Scientist: The target is a bacterial ADP-ribosylation/crystallin J1 protein, with this sequence: MAPPIYKNQNNTTVLYRPVGQKELDLIQESGYTTFPARLPHQPIFYPVLNEEYAIQIARDWNTKDKASGYVGYVTRFQVKSDFLQRYTVQTVGGLQHQEYWIPAEDLDNFNTHIVGKIEVIAEFRNEE

The starting design is a 71-residue minibinder: QFLSDEELIKKLEEVPIELGKLKKELKEIMKKGRSAAIEAQKKLIEFLQKNGIKGIPPDARDKAFEIIIWN

Predicted structure:
């Protein structure tokens, strides 16, 4: 019997994305399988590599952002590492501020390389 | 740590020559059509980094672009 050929299926990278309420609602509508398409003025989809960075954005920015509904969620997901090789990790600001820049036109294809479900791991509200 | 729109405007006013060059460059890039939007965003991010303007998280960069181009 031939050995399993799925070794690369388990070679995934964990990424994070802070989102507001509207984006989370759309993620939920997808069954937690895809991120929604970008708006016409949003040419780049930004997943980040560091959980602390995603928490900082959700807690300190999304909660003050009207378009987010004044709430921040941290999502966590896995994506096939070989797919990510086509992109370069960008460090923006401090050492833990690492992100990918995914062209909006690539997002549908990016979504097909997400492994498993998109998980919500934290929620922040600007009440206290 | 993260900038409001007003704080971003104040920081941009501290680098008026650099801002003027950026506005011209972005408008020229956008004349190439929609396919150049990523190039424009990359130039914005490079400008912010070079001028020490921090506190604009990933999804706020589209708003920063609108502020720079239309204000």
């Amino acid at each position: 019997m031939a050995p399993p050929i799925y070794k690369n299926q388990n070679n995934t990278t964990v990424l994070y994305r802070p989102v507001g309420q509207k984006e989370l609602d759309l993620i939920q509508e997808s069954g937690y399988t895809t991120f929604p398409a970008r708006l016409p003025h949003q040419p780049i989809f930004y997943p980040v590599l560091n959980e602390e960075y995603a928490i900082q954005i959700a807690r300190d920015w999304n909660t003050k952002d009207k378009a987010s509904g004044y709430v921040g969620y941290v999502t966590r997901f896995q994506v096939k590492s070989d797919f990510l090789q086509r992109y370069t990790v960008q460090t923006v600001g401090g050492l833990q501020h690492q992100e990918y820049w995914i062209p909006a036109e690539d997002l549908d294809n990016f979504n097909t390389h997400i492994v498993g479900k998109i998980e919500v791991i934290a929620e922040f509200r600007n009440e206290e | 740590q993260f900038l409001s729109d007003e704080e971003l405007i104040k920081k941009l006013e501290e680098v008026p020559i650099e801002l003027g060059k950026l506005k011209k460059e972005l408008k020229e890039i956008m004349k190439k059509g929609r396919s150049a939007a990523i190039e424009a965003q990359k130039k914005l991010i490079e400008f912010l980094q070079k001028n020490g303007i921090k506190g604009i998280p990933p999804d706020a960069r589209d708003k920063a672009f609108e502020i720079i181009i239309w204000n």

What does the site look like?

Colleague: The target offers aromatic and aliphatic surfaces at W61, I57, Y46, I44 and W101, with charges such as R17, R38 and E99 nearby. The binder meets them with its N-terminus, its third and fourth helices and adjoining loops. All structures and outcomes here are computed rather than measured.

Scientist: Does A60L cost us anything in binding?

Colleague: No, it gains a great deal of predicted binding. Position 60, in the binder's fourth helix, rests against target W61 before and after, and leucine probably covers more of that broad ring. Binder L3 also gains a backbone hydrogen bond to the same tryptophan, while two salt bridges elsewhere disappear. This design becomes the baseline.

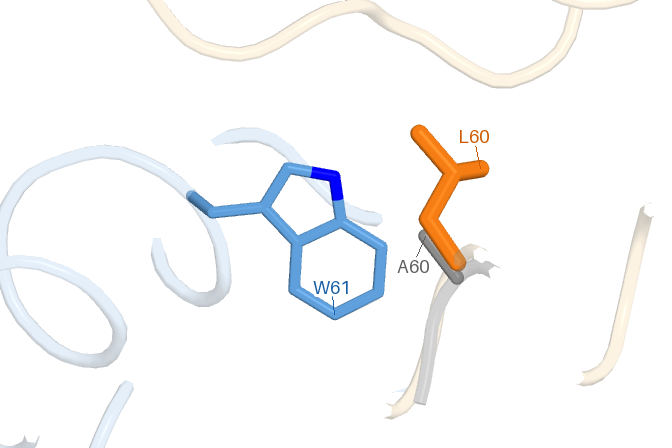
A60L beside target W61, with the old side chain gray, the new one orange and the target's residues blue. In every panel, a dashed line is a polar contact in that particular model; only those that persist from model to model count as bonds in the text.

Scientist: How should L3N with R61H rank against the baseline?

Colleague: Far below it in predicted binding. Near the binder's N-terminus, N3 loses the backbone bond to target W61, and binder F2 loses most of its packing. In the fourth helix, H61 touches target Y46 and V92 but replaces the salt bridge to E99 with a hydrogen bond. Either substitution could be responsible.

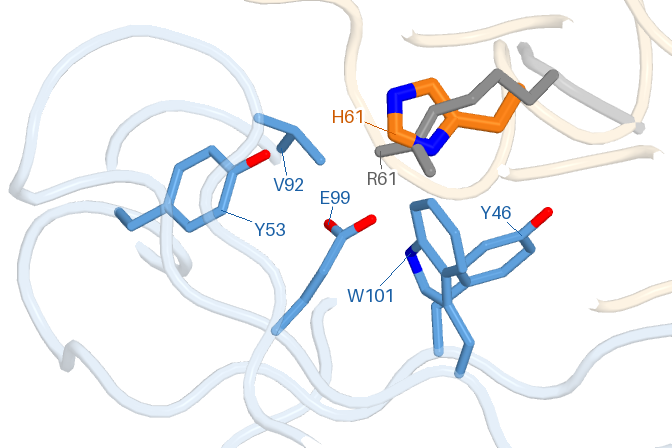
R61H with target Y46, V92, E99 and W101.

Scientist: Would Q41F with D62L disrupt binding?

Colleague: Yes, severely, in the prediction. Binder Q41, in the third helix, normally lies against target I44, Y46 and W101 and hydrogen-bonds to Y46. Binder D62, in the fourth, pairs with target R38. The variant cannot be placed reliably on the target, so its contacts offer no explanation.

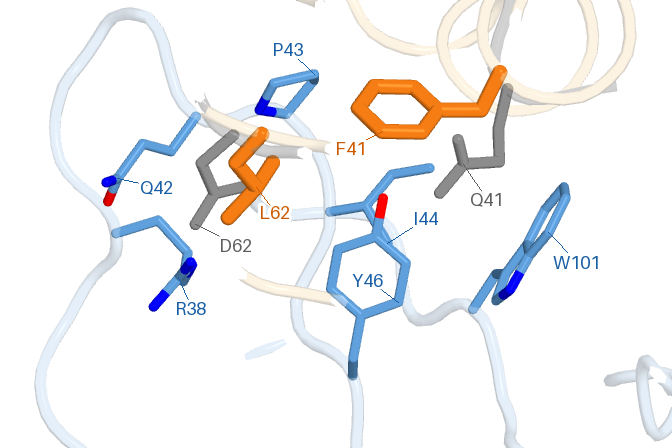
Q41F and D62L with target R38, I44, Y46 and W101.

Scientist: In deciding what to keep, should we expect R61K to bind worse than the baseline?

Colleague: Yes, worse. Lysine retains the salt bridge to target E99 and touches Y46, though binder P58 loses target I57. Charge alone seems insufficient, and arginine's longer reach and flat tip may fit better.

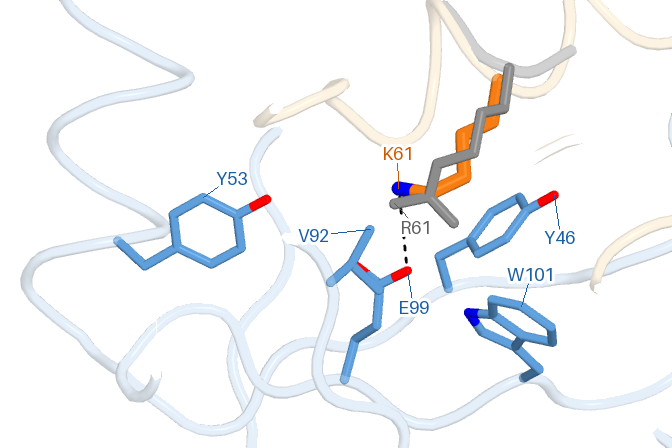
R61K with target Y46, V92, E99 and W101.

Scientist: Tighter or looser after D59M with R61V?

Colleague: Looser, as modelled. At binder position 59, in the fourth helix, methionine touches target P18 and W61 and removes a possible repulsion with E23, but gives up the salt bridge to R17. Binder V61 touches target Y46 and cannot pair with E99. The added nonpolar contact apparently fails to repay two lost charge pairs.

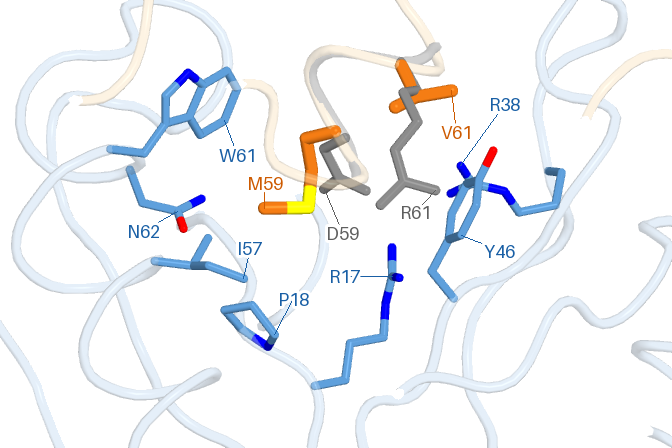
D59M and R61V with target R17, P18, Y46 and W61.

Scientist: Does Q41M impair binding?

Colleague: No, predicted binding is left intact. Methionine still lies against target I44 and W101. It loses Y46, but binder D62 picks up a hydrogen bond to that tyrosine, which may compensate. With no clear gain, the baseline keeps glutamine.

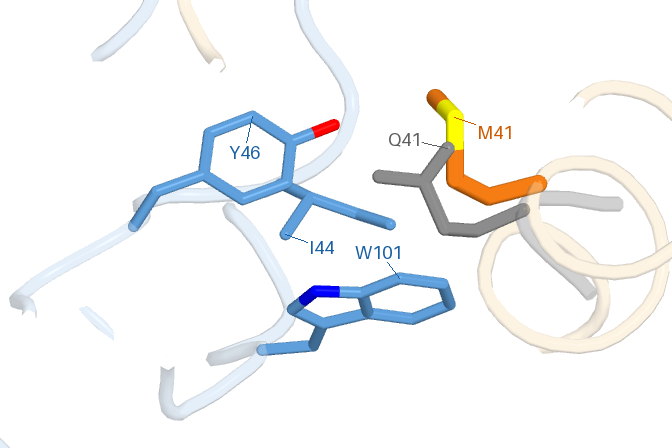
Q41M with target I44, Y46 and W101.

Scientist: Is there a cost to L60E with D62P?

Colleague: Yes, predicted binding drops. Binder E60 still meets target W61, but puts a charge against a largely nonpolar ring. Binder P62 only grazes target H41 and P43, loses the R38 salt bridge, and may strain its helix. Both substitutions are plausible causes.

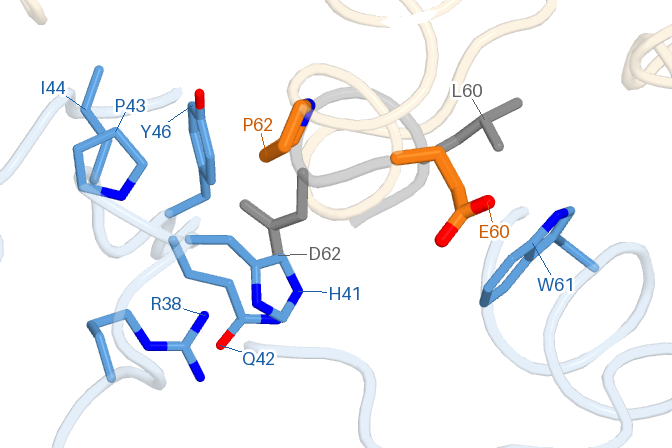
L60E and D62P with target R38, H41, P43 and W61.

Scientist: Where should E66K rank?

Colleague: Level with the baseline in predicted binding, so it is not carried forward. This fourth-helix position touches target H41 with either charge, which suggests the contact depends little on the side chain's tip.

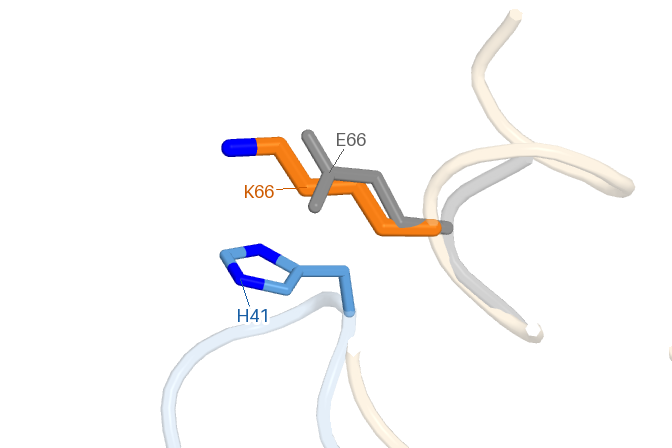
E66K beside target H41.

Scientist: Would D62L with E66R disrupt binding?

Colleague: Yes, it is predicted to weaken. Binder L62 keeps target Q42 and adds Y46 but loses the R38 salt bridge, and binder Q41 stops packing against Y46. Binder R66 still touches target H41. Since lysine is tolerated at 66, I suspect the leucine, though it is not tested alone.

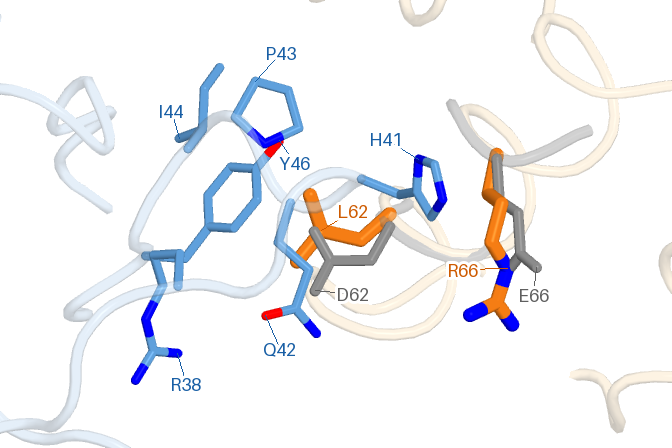
D62L and E66R with target R38, H41, Q42 and Y46.

Scientist: Should I45L bind worse than the baseline?

Colleague: No, it is expected to bind about the same. From the binder's third helix, leucine keeps isoleucine's contact with target W101 and also reaches V92. The extra contact brings no clear benefit, so the baseline stands.

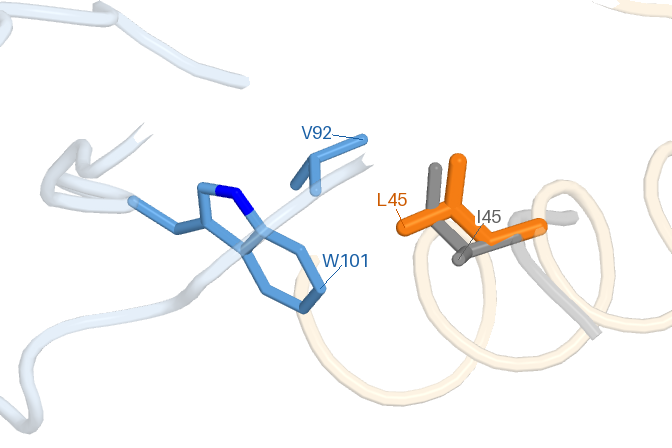
I45L with target V92 and W101.

Scientist: Does F2M make binding tighter or looser?

Colleague: Looser, by prediction. Binder F2, in the N-terminal loop, spans target Q56, I57, D60 and W61. Methionine loses I57, and binder F65 also comes away from target P43. A rigid aromatic ring probably covers this stretch of target helix better than a flexible chain.

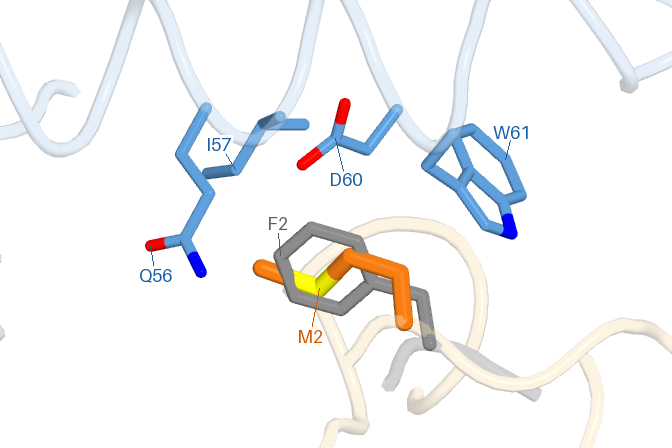
F2M with target Q56, I57, D60 and W61.

Scientist: Does I38Y with K42H impair binding?

Colleague: Yes, in the model. Both sit in the binder's third helix. Y38 keeps target W101 and P103 and adds a hydrogen bond to the W101 backbone, while H42 touches W101 as lysine does. Binder A37 loses target P43, but the contacts do not clearly explain the decline.

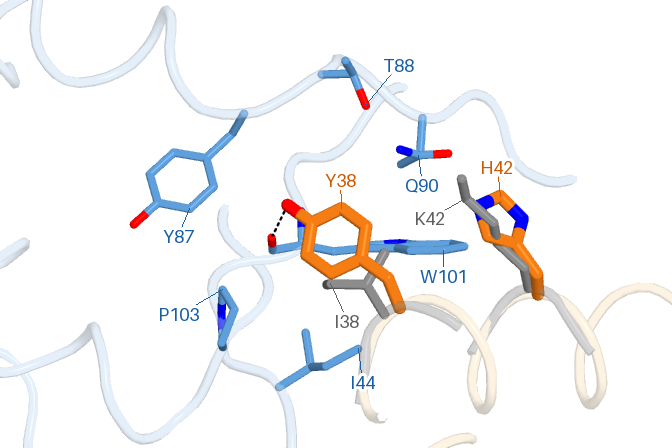
I38Y and K42H with target I44, W101 and P103.

Scientist: Do we lose anything with A37V and L60N?

Colleague: Yes, a great deal of predicted binding. In the binder's third helix, V37 keeps target P43 and I44 and adds P103. Binder N60 still touches target W61, but a polar amide probably suits that ring less than leucine does. Crowding by valine could also contribute.

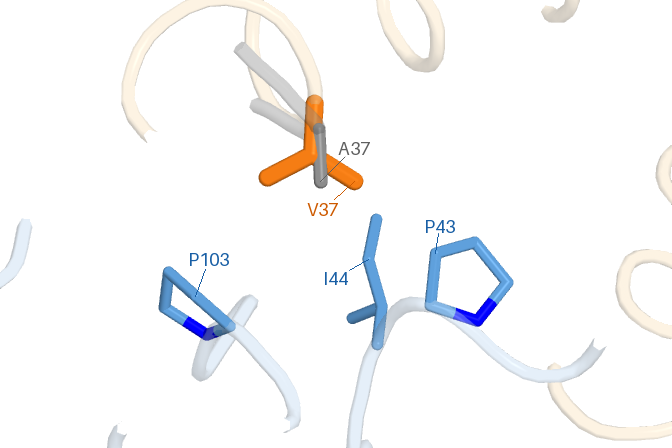
A37V with target P43, I44 and P103.

Scientist: How should R61L with D62I rank?

Colleague: Far below the baseline in predicted binding. Both new side chains touch target Y46, and binder I62 keeps target Q42, but the salt bridges to E99 and R38 are gone. Bulky nonpolar groups seem a poor match for this partly charged patch.

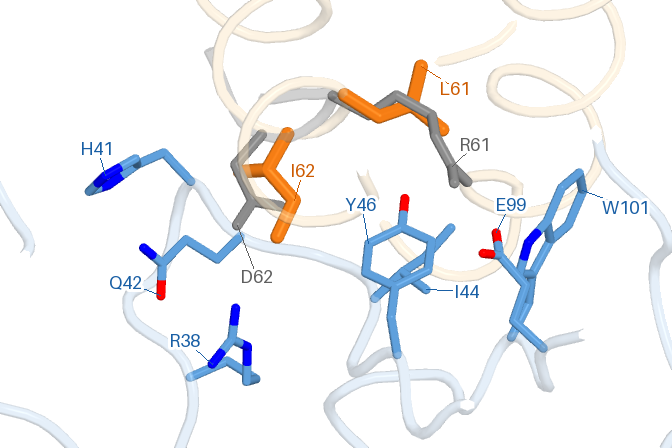
R61L and D62I with target R38, Q42, Y46 and E99.

Scientist: Would Q41M with W70F disrupt binding?

Colleague: No, modelled binding looks undisturbed. Binder M41 again keeps target I44 and W101 while binder D62 takes over the bond to Y46. Near the binder's C-terminus, F70 keeps target H41 and loses P40, so that contact appears dispensable. The baseline is unchanged.

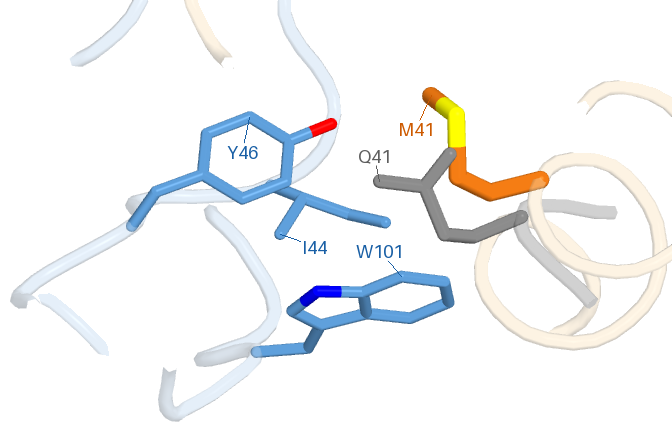
Q41M with target I44, Y46 and W101.

Scientist: Should we expect I45Q with D62A to bind worse?

Colleague: No, it is predicted to bind better, and it becomes the baseline. Binder Q45 keeps target W101 and adds V92. Binder A62 keeps target Q42 without the R38 salt bridge, so that pair is not essential, and the bulk or shape of earlier replacements may matter more. Binder K63 gains target W61 and a salt bridge to D65, and binder W70 hydrogen-bonds to target H41. Neither substitution can be credited alone.

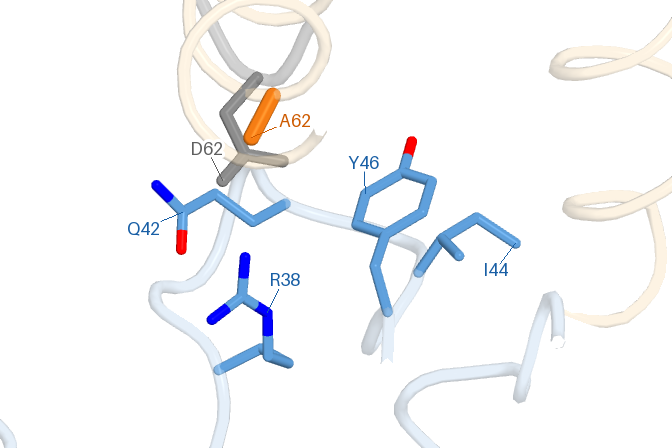
D62A with target R38, Q42, I44 and Y46.

Scientist: Which design is best overall?

Colleague: The one carrying A60L, I45Q and D62A. It has a confidently modelled interface and far better predicted binding than the start: QFLSDEELIKKLEEVPIELGKLKKELKEIMKKGRSAAIEAQKKLQEFLQKNGIKGIPPDLRAKAFEIIIWN

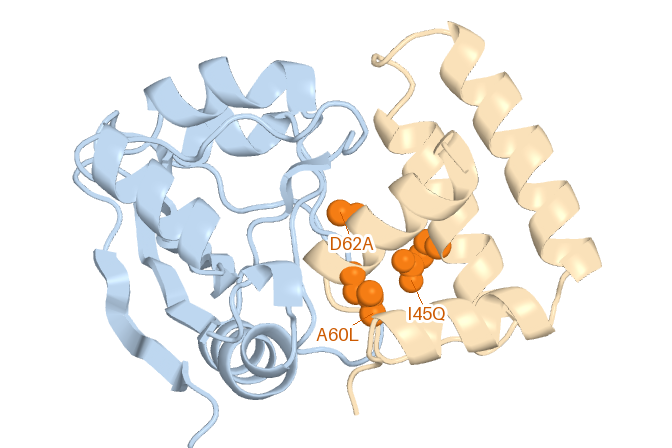
The final complex, with the target pale blue, the binder pale orange and the side chains that differ from the start as orange spheres.

Scientist: So what does this target want from a binder?

Colleague: The predictions favor nonpolar cover for target W61, with leucine at binder position 60 and phenylalanine at 2. They favor arginine at binder 61 facing target E99, and keeping binder D59, which pairs with target R17 and R38 in the final design.

Along target I44 and W101, binder 41 accepts glutamine or methionine. Binder 45 accepts isoleucine or leucine, or glutamine together with alanine at 62. Binder 66 and 70, beside target H41, tolerate the changes tried.

The predictions argue against replacing binder R61, even with lysine. They also disfavor polar residues at binder 60, leucine, isoleucine or proline at 62, and larger residues at 37 and 38, though that evidence comes from paired substitutions.